# Minibinder design against a DUF305 domain-containing protein

The target is a DUF305 domain-containing protein from Phytohabitans.

Target sequence: MSRWLLLSLLLLVGCSAAPAARPSTSDPPAAATDVMFLQMLLPHHRQGVELAGLGRTRGTRTDLTLLAAAIESTQRDEVETMSGWLREAGAPETAPPATDGADPHAAHGGLPGTSAVEIAALHASTGTEFERRFLTTMMSHQGDAIRLAKMELASGKDPRIRAFATRIELSRVAQLEQMQHLLDTAT

Starting binder sequence: MEDFLTEEETEEIVDILFELYPEAIKNGDKELLKKLLEIIEFLMKNSEIARKSSYFRMLKHYVKLAIKQ

Predicted structure:
């Protein structure tokens, strides 16, 4: 399939040029959006703690291991924060399956994470290969968090959770720049 | 493969959808949201790569929730 297909689908979307009437915001769907954000991000963050821990313990470059330790520590604190907010909301750490039948993944399933194959390849690698795989894996993982943070900023309602999403976006952008530098200086 | 999408095309579409969803929310554009849902559902119906994409599933949930508001 080619870019022609992408352009065709986008033309259908782009033809809606007229502004829609602006609806008033409401509370119930907004609260569901904040809970959905936390339920998607929390298990993804737990995987991030595990990945960062591998970088801390198995990295050979000091700047890489220090960055990994900082990521590990920060994300561990963020897990505690998100877990606390889900407890306040009376919500589980993962959404239950949808009751409408056709979409069992209405439970969200969590934010896309690092696959078992990628994790196994990381564990099997050593030295410079490990460090390159770690950096590319971790950069992809943190990019997912940025995407989800932007969704919360677009449609989330709880000001504490929105502020948390802002911090996620800003810190993860900075981490991507640091990891890109480490990749550029790897041998 | 007889998949409607390649992996590269899927990633490009995901990026576009992540740009369009916040604009639809910001503008209260329910018509754009409905079109986004139609496109997401069409692609998931016709592409195993799209069906397996956690981003398509995530975007579907966000768009459906937004339409209900």
């Amino acid at each position: 399939m080619s870019r022609w297909l992408l352009l065709s689908l986008l033309l259908l979307v782009g033809c809606s040029a007229a502004p829609a009437a602006r609806p008033s915001t409401s509370d119930p769907p907004a609260a569901a959006t904040d809970v959905m954000f936390l339920q998607m991000l929390l298990p993804h963050h737990r995987q991030g703690v595990e990945l960062a821990g591998l970088g801390r313990t198995r990295g050979t470059r000091t700047d890489l291991t220090l960055l990994a330790a900082a990521i590990e520590s920060t994300q561990r604190d963020e897990v505690e924060t998100m877990s606390g907010w889900l407890r306040e909301a009376g919500a589980p750490e993962t959404a239950p399956p949808a009751t409408d039948g056709a979409d069992p993944h209405a439970a969200h399933g969590g934010l896309p994470g690092t696959s078992a194959v990628e994790i196994a390849a990381l564990h099997a690698s050593t030295g410079t290969e490990f460090e390159r795989r770690f950096l590319t894996t971790m950069m992809s993982h943190q990019g997912d968090a940025i995407r989800l943070a932007k969704m919360e900023l677009a449609s989330g309602k709880d000001p504490r959770i929105r502020a948390f999403a802002t911090r996620i976006e800003l810190s993860r952008v900075a981490q991507l720049e640091q990891m890109q530098h480490l990749l550029d200086t790897a041998t | 493969m007889e998949d409607f999408l390649t992996e590269e095309e899927t990633e490009e579409i995901v990026d576009i959808l992540f740009e369009l969803y916040p604009e639809a929310i910001k503008n209260g554009d329910k018509e754009l949201l409905k079109k986004l849902l139609e496109i997401i559902e069409f692609l998931m119906k016709n592409s195993e790569i799209a069906r397996k994409s956690s981003y398509f599933r995530m975007l579907k949930h966000y768009v459906k929730l937004a339409i209900k508001q």

All structures and binding effects described here are computed predictions, not measurements.

1. Predicted binding strength for the binder variant with I16V and L20S seems about level with the starting design, which remains the incumbent. Neither helix 1 residue has a steady contact beforehand, and V16 and S20 only graze target L10 and V13. The binder shifts and helix 2 loses its packing against target L9 and V13, apparently at little cost.

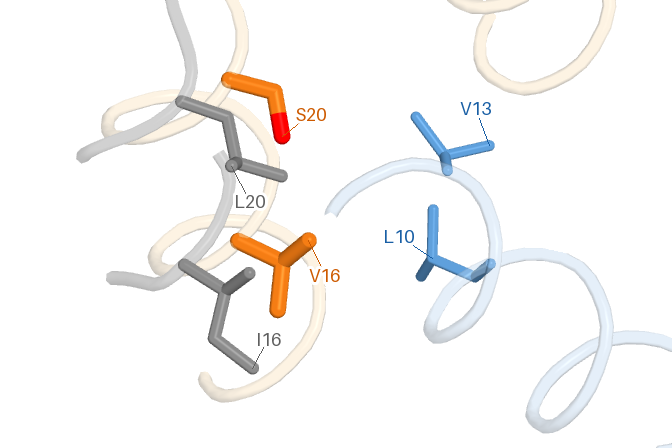
I16V and L20S beside target L10 and V13, with old side chains gray, new ones orange and target residues blue. Here and below, any dashes link polar atoms that lie close in one sampled model; a bond that most other predictions lack is treated as absent in the text.

2. Modelling F4M with V14Y suggests poorer binding to the target. Loop residue F4 rests against target L5, whereas M4 finds no lasting partner. Y14, like V14, only brushes target R147, but binder D15 loses its salt bridge to that arginine and binder F18 its packing against it. Either site could account for the decline.

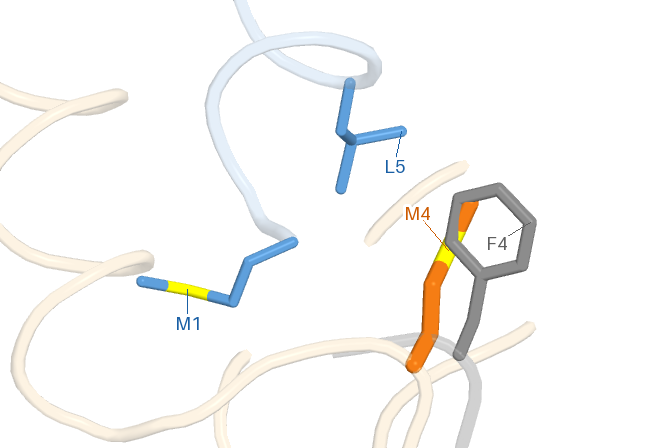
F4M with target M1 and L5.

3. It seems that Y62F with Q69R, when placed in the incumbent, is highly unfavorable to predicted binding. Y62, on helix 4, sits among target M36, M40, L148 and M151, and terminal Q69 lies against target P29. The variant cannot be placed reliably on the target, so contacts cannot tell which substitution is responsible.

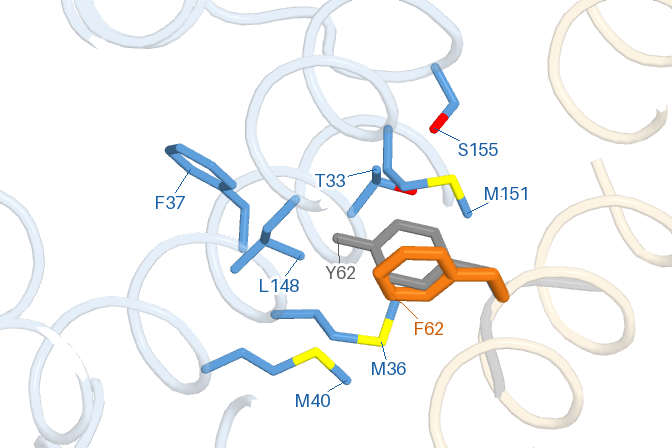
Y62F, with the variant overlaid on the earlier pose, near target M36, M40, L148 and M151.

4. Computed binding strength for the Y55D variant seems higher than for the incumbent. On helix 4, Y55 contacts target P112, D144 and R147 and hydrogen-bonds to D144. D55 instead forms a salt bridge with R147, while binder S54 takes over the bond to D144. The new charge pairing probably outweighs the repulsion between the two nearby aspartates. Y55D is carried forward.

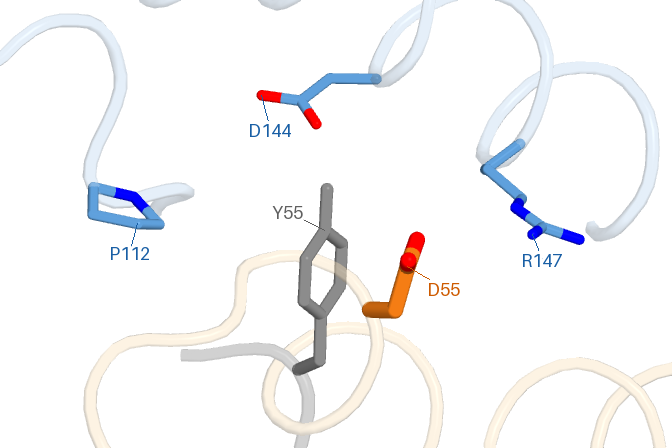
Y55D with target P112, D144 and R147.

5. Modelling K35I with Y62F suggests better binding, and both are kept. On helix 2, K35I trades a hydrogen bond to target S16 for packing on target V13. F62 retains the tyrosine's contacts with target T33, M36, L148 and M151 and adds F37 and M40. This largely nonpolar pocket plausibly suits a ring without a hydroxyl, though neither substitution is isolated. The result casts suspicion on Q69R in variant 3.

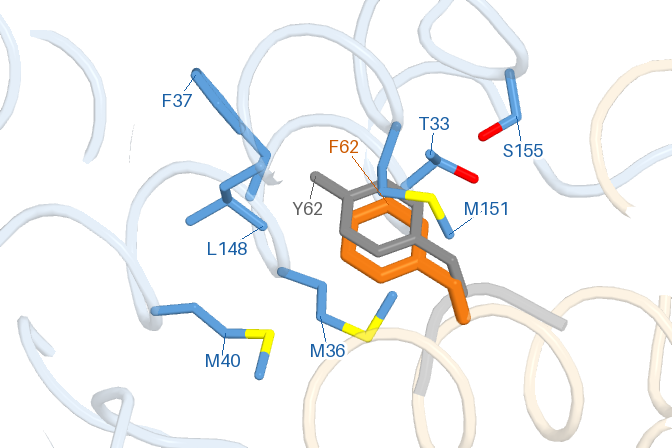
Y62F among target T33, M36, F37, M40, L148 and M151.

6. Placed in the incumbent, Q69M seems strongly unfavorable to predicted binding. Q69 touches target P28 and P29, while M69 keeps only P29. Binder Y21, M58 and H61 each lose a contact, although binder S54 and R57 gain some. The chain end may prefer a polar side chain, but these changes do not explain so large a drop.

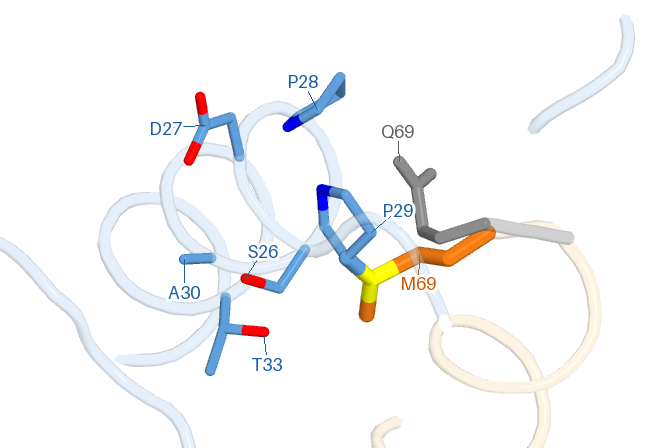
Q69M near target P28, P29 and T33.

7. Predicted binding strength for the N27G and M58I variant seems higher than for the incumbent, which it replaces. G27 gives up only a glancing contact with target A21. On helix 4, M58 reaches target L111, D144, R147 and L148, while the shorter, branched I58 settles against P112 and L148. Binder S54 gains a hydrogen bond to the backbone of target G113, and binder R57 meets target G110. Isoleucine may seat the helix better against this loop, but those gains also appear in variant 6, and N27G may contribute.

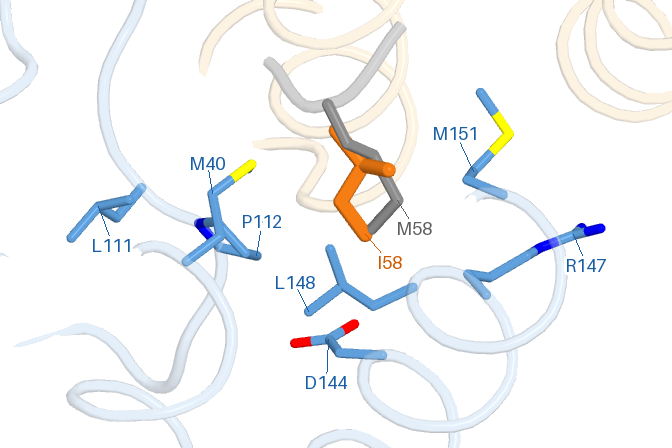
M58I with target L111, P112, D144, R147 and L148.

8. Modelling V14Q with L65W suggests much poorer binding. Q14 loses the valine's faint contact with target R147. W65, on helix 4, keeps the leucine's contacts with target A32, T33 and M36 and adds P28, but binder Y21 loses its hold on target A154 and S155, hydrogen bond included. The bulky indole may pry helix 1 away, though V14Q cannot be excluded.

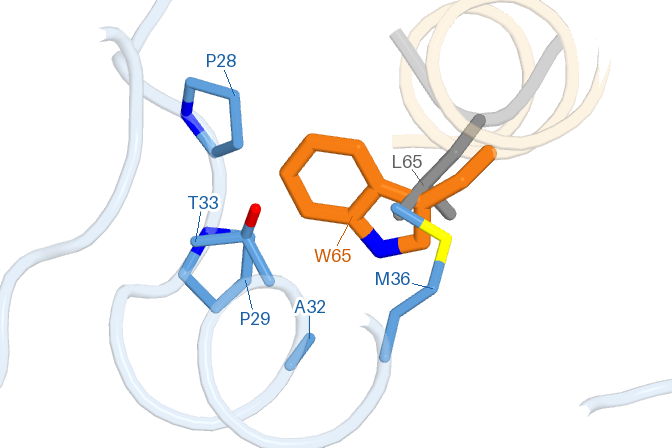
L65W with target P28, A32, T33 and M36.

9. It seems that I13Y with I25S, both on helix 1, is unfavorable to predicted binding. I13 has no persistent contact in the incumbent, whereas Y13 lies against target L6, L7 and L10 and hydrogen-bonds to the target backbone at R3 and L7. However, S25 gives up most of the isoleucine's contact with target S155. Binder D15 also loses its salt bridge to target R147, and binder S54 its bond to target G113. These losses appear to outweigh the added packing.

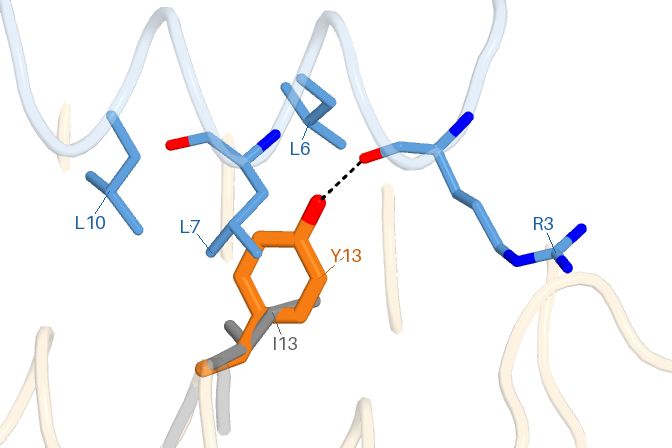
I13Y with target R3, L6, L7 and L10.

10. Computed binding strength for the I58A and L65I variant seems far lower than for the incumbent. I58 contacts target P112 and L148, and L65 contacts target A32, T33 and M36, but the variant has no dependable placement to compare. Alanine removes nonpolar bulk and isoleucine branches close to the helix backbone, so either could unseat helix 4.

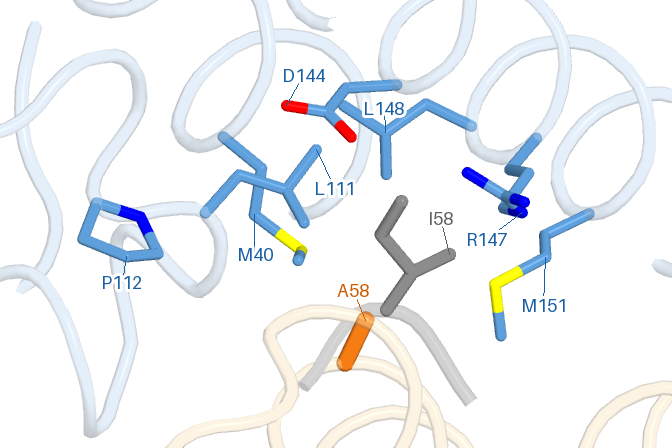
I58A with target P112, R147 and L148.

11. Modelling H61G with L65A suggests better binding, and this variant becomes the incumbent. On helix 4, H61 contacts target M36, M40, H105 and H108 and hydrogen-bonds to H105, while G61 merely skims the two methionines. A65 preserves the leucine's contacts with target A32, T33 and M36. Binder Q69 gains hydrogen bonds to the backbone of target A32 and T33, so the two smaller residues may together let the helix end draw closer.

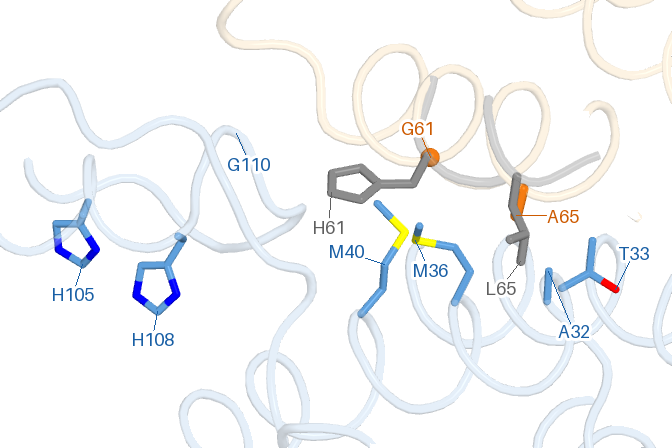
H61G and L65A with target A32, T33, M36, M40, H105 and H108.

12. Placed in the incumbent, R57K with I58G seems unfavorable to predicted binding. K57 reproduces the arginine's packing on target G110, L111 and P112 and its bond to the L111 backbone. I58 by now rests on target P112, R147 and L148, whereas G58 makes only marginal contacts. Losing the isoleucine is the likelier cause, especially as glycine also tends to destabilize helices.

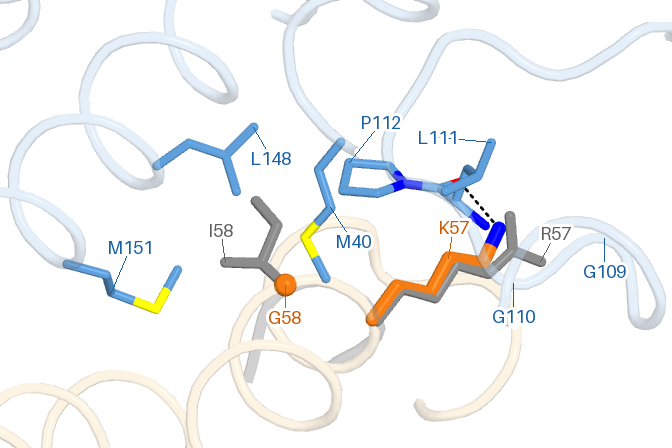
R57K and I58G with target G110, L111, P112 and L148.

13. Predicted binding strength for the L20I and I58S variant seems far lower than for the incumbent. I20 loses the leucine's contact with target G14. The binder adopts a different pose, with S58 hydrogen-bonding to target T74 instead of filling the isoleucine's site. A small polar residue probably suits that site poorly, though L20I may share the blame.

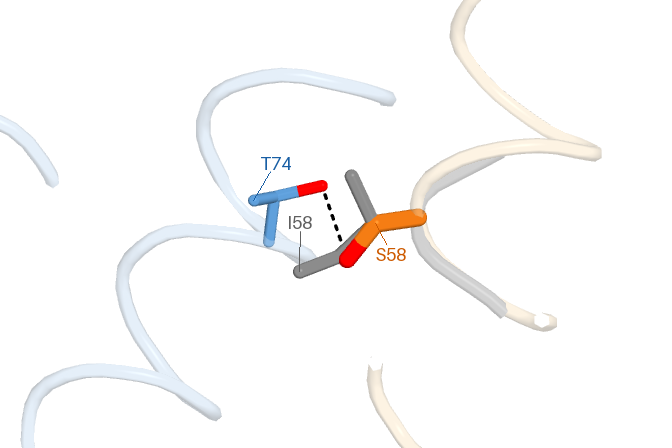
I58S near target T74, with the old binder overlaid on the new pose.

14. Modelling Y21A with L43K suggests much poorer binding. Y21 covers target M151, A154 and S155 and hydrogen-bonds to S155, while A21 scarcely reaches M151. On helix 2, K43 loses the leucine's contact with target L6. The binder shifts, and its Q69 loses a bond to the backbone of target S155. Two packing sites go at once, so their effects cannot be separated.

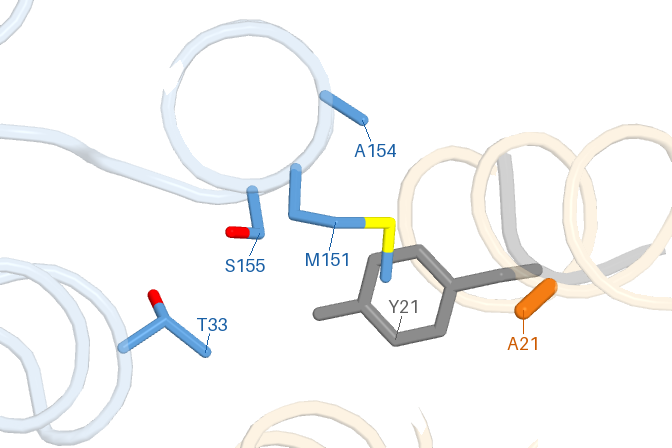
Y21A with target M151, A154 and S155.

15. It seems that F4I with Q69D is largely inconsequential for predicted binding, and the incumbent stays. F4 lies against target R3, whereas I4 just grazes target L6. D69 keeps the glutamine's hydrogen bonds to target A32 and T33, though not to S155, which may be why it is tolerated.

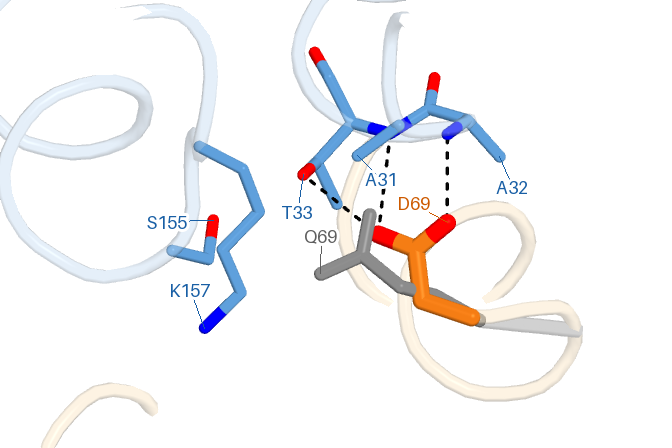
Q69D with target A31, A32, T33 and S155.

The best design is variant 11, which carries N27G, K35I, Y55D, M58I, H61G, Y62F and L65A. It is predicted to bind far better than the starting design, with a confidently modelled interface.

Final binder sequence: MEDFLTEEETEEIVDILFELYPEAIKGGDKELLKILLEIIEFLMKNSEIARKSSDFRILKGFVKAAIKQ

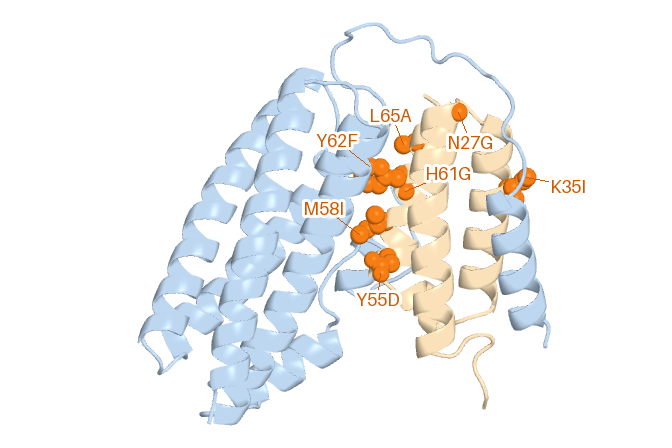
The final complex, with the target pale blue, the binder pale orange and side chains that differ from the start as orange spheres.

The predictions favor an interface built around binder helix 4, although most preferences are inferred from paired substitutions. On that helix they favor aspartate at 55 to pair with target R147, isoleucine at 58 against target P112 and L148, and phenylalanine at 62 in the pocket of target M36, F37, M40, L148 and M151. Small residues suit binder positions 61 and 65, and glutamine or aspartate at 69 can accept hydrogen bonds from the target backbone. Binder S54 and R57 hold the target loop from G110 to G113.

On helix 1, the favored designs keep Y21 and I25 against target S155 and F18 against target R147 and M151. Nonpolar residues on helices 1 and 2 cover the target's leucine-rich first helix, where the exact contacts appear more negotiable. The predictions argue against methionine and probably arginine at binder position 69, alanine, glycine or serine at 58, a bulky ring at 65, and trimming the side chains at 21 or 25.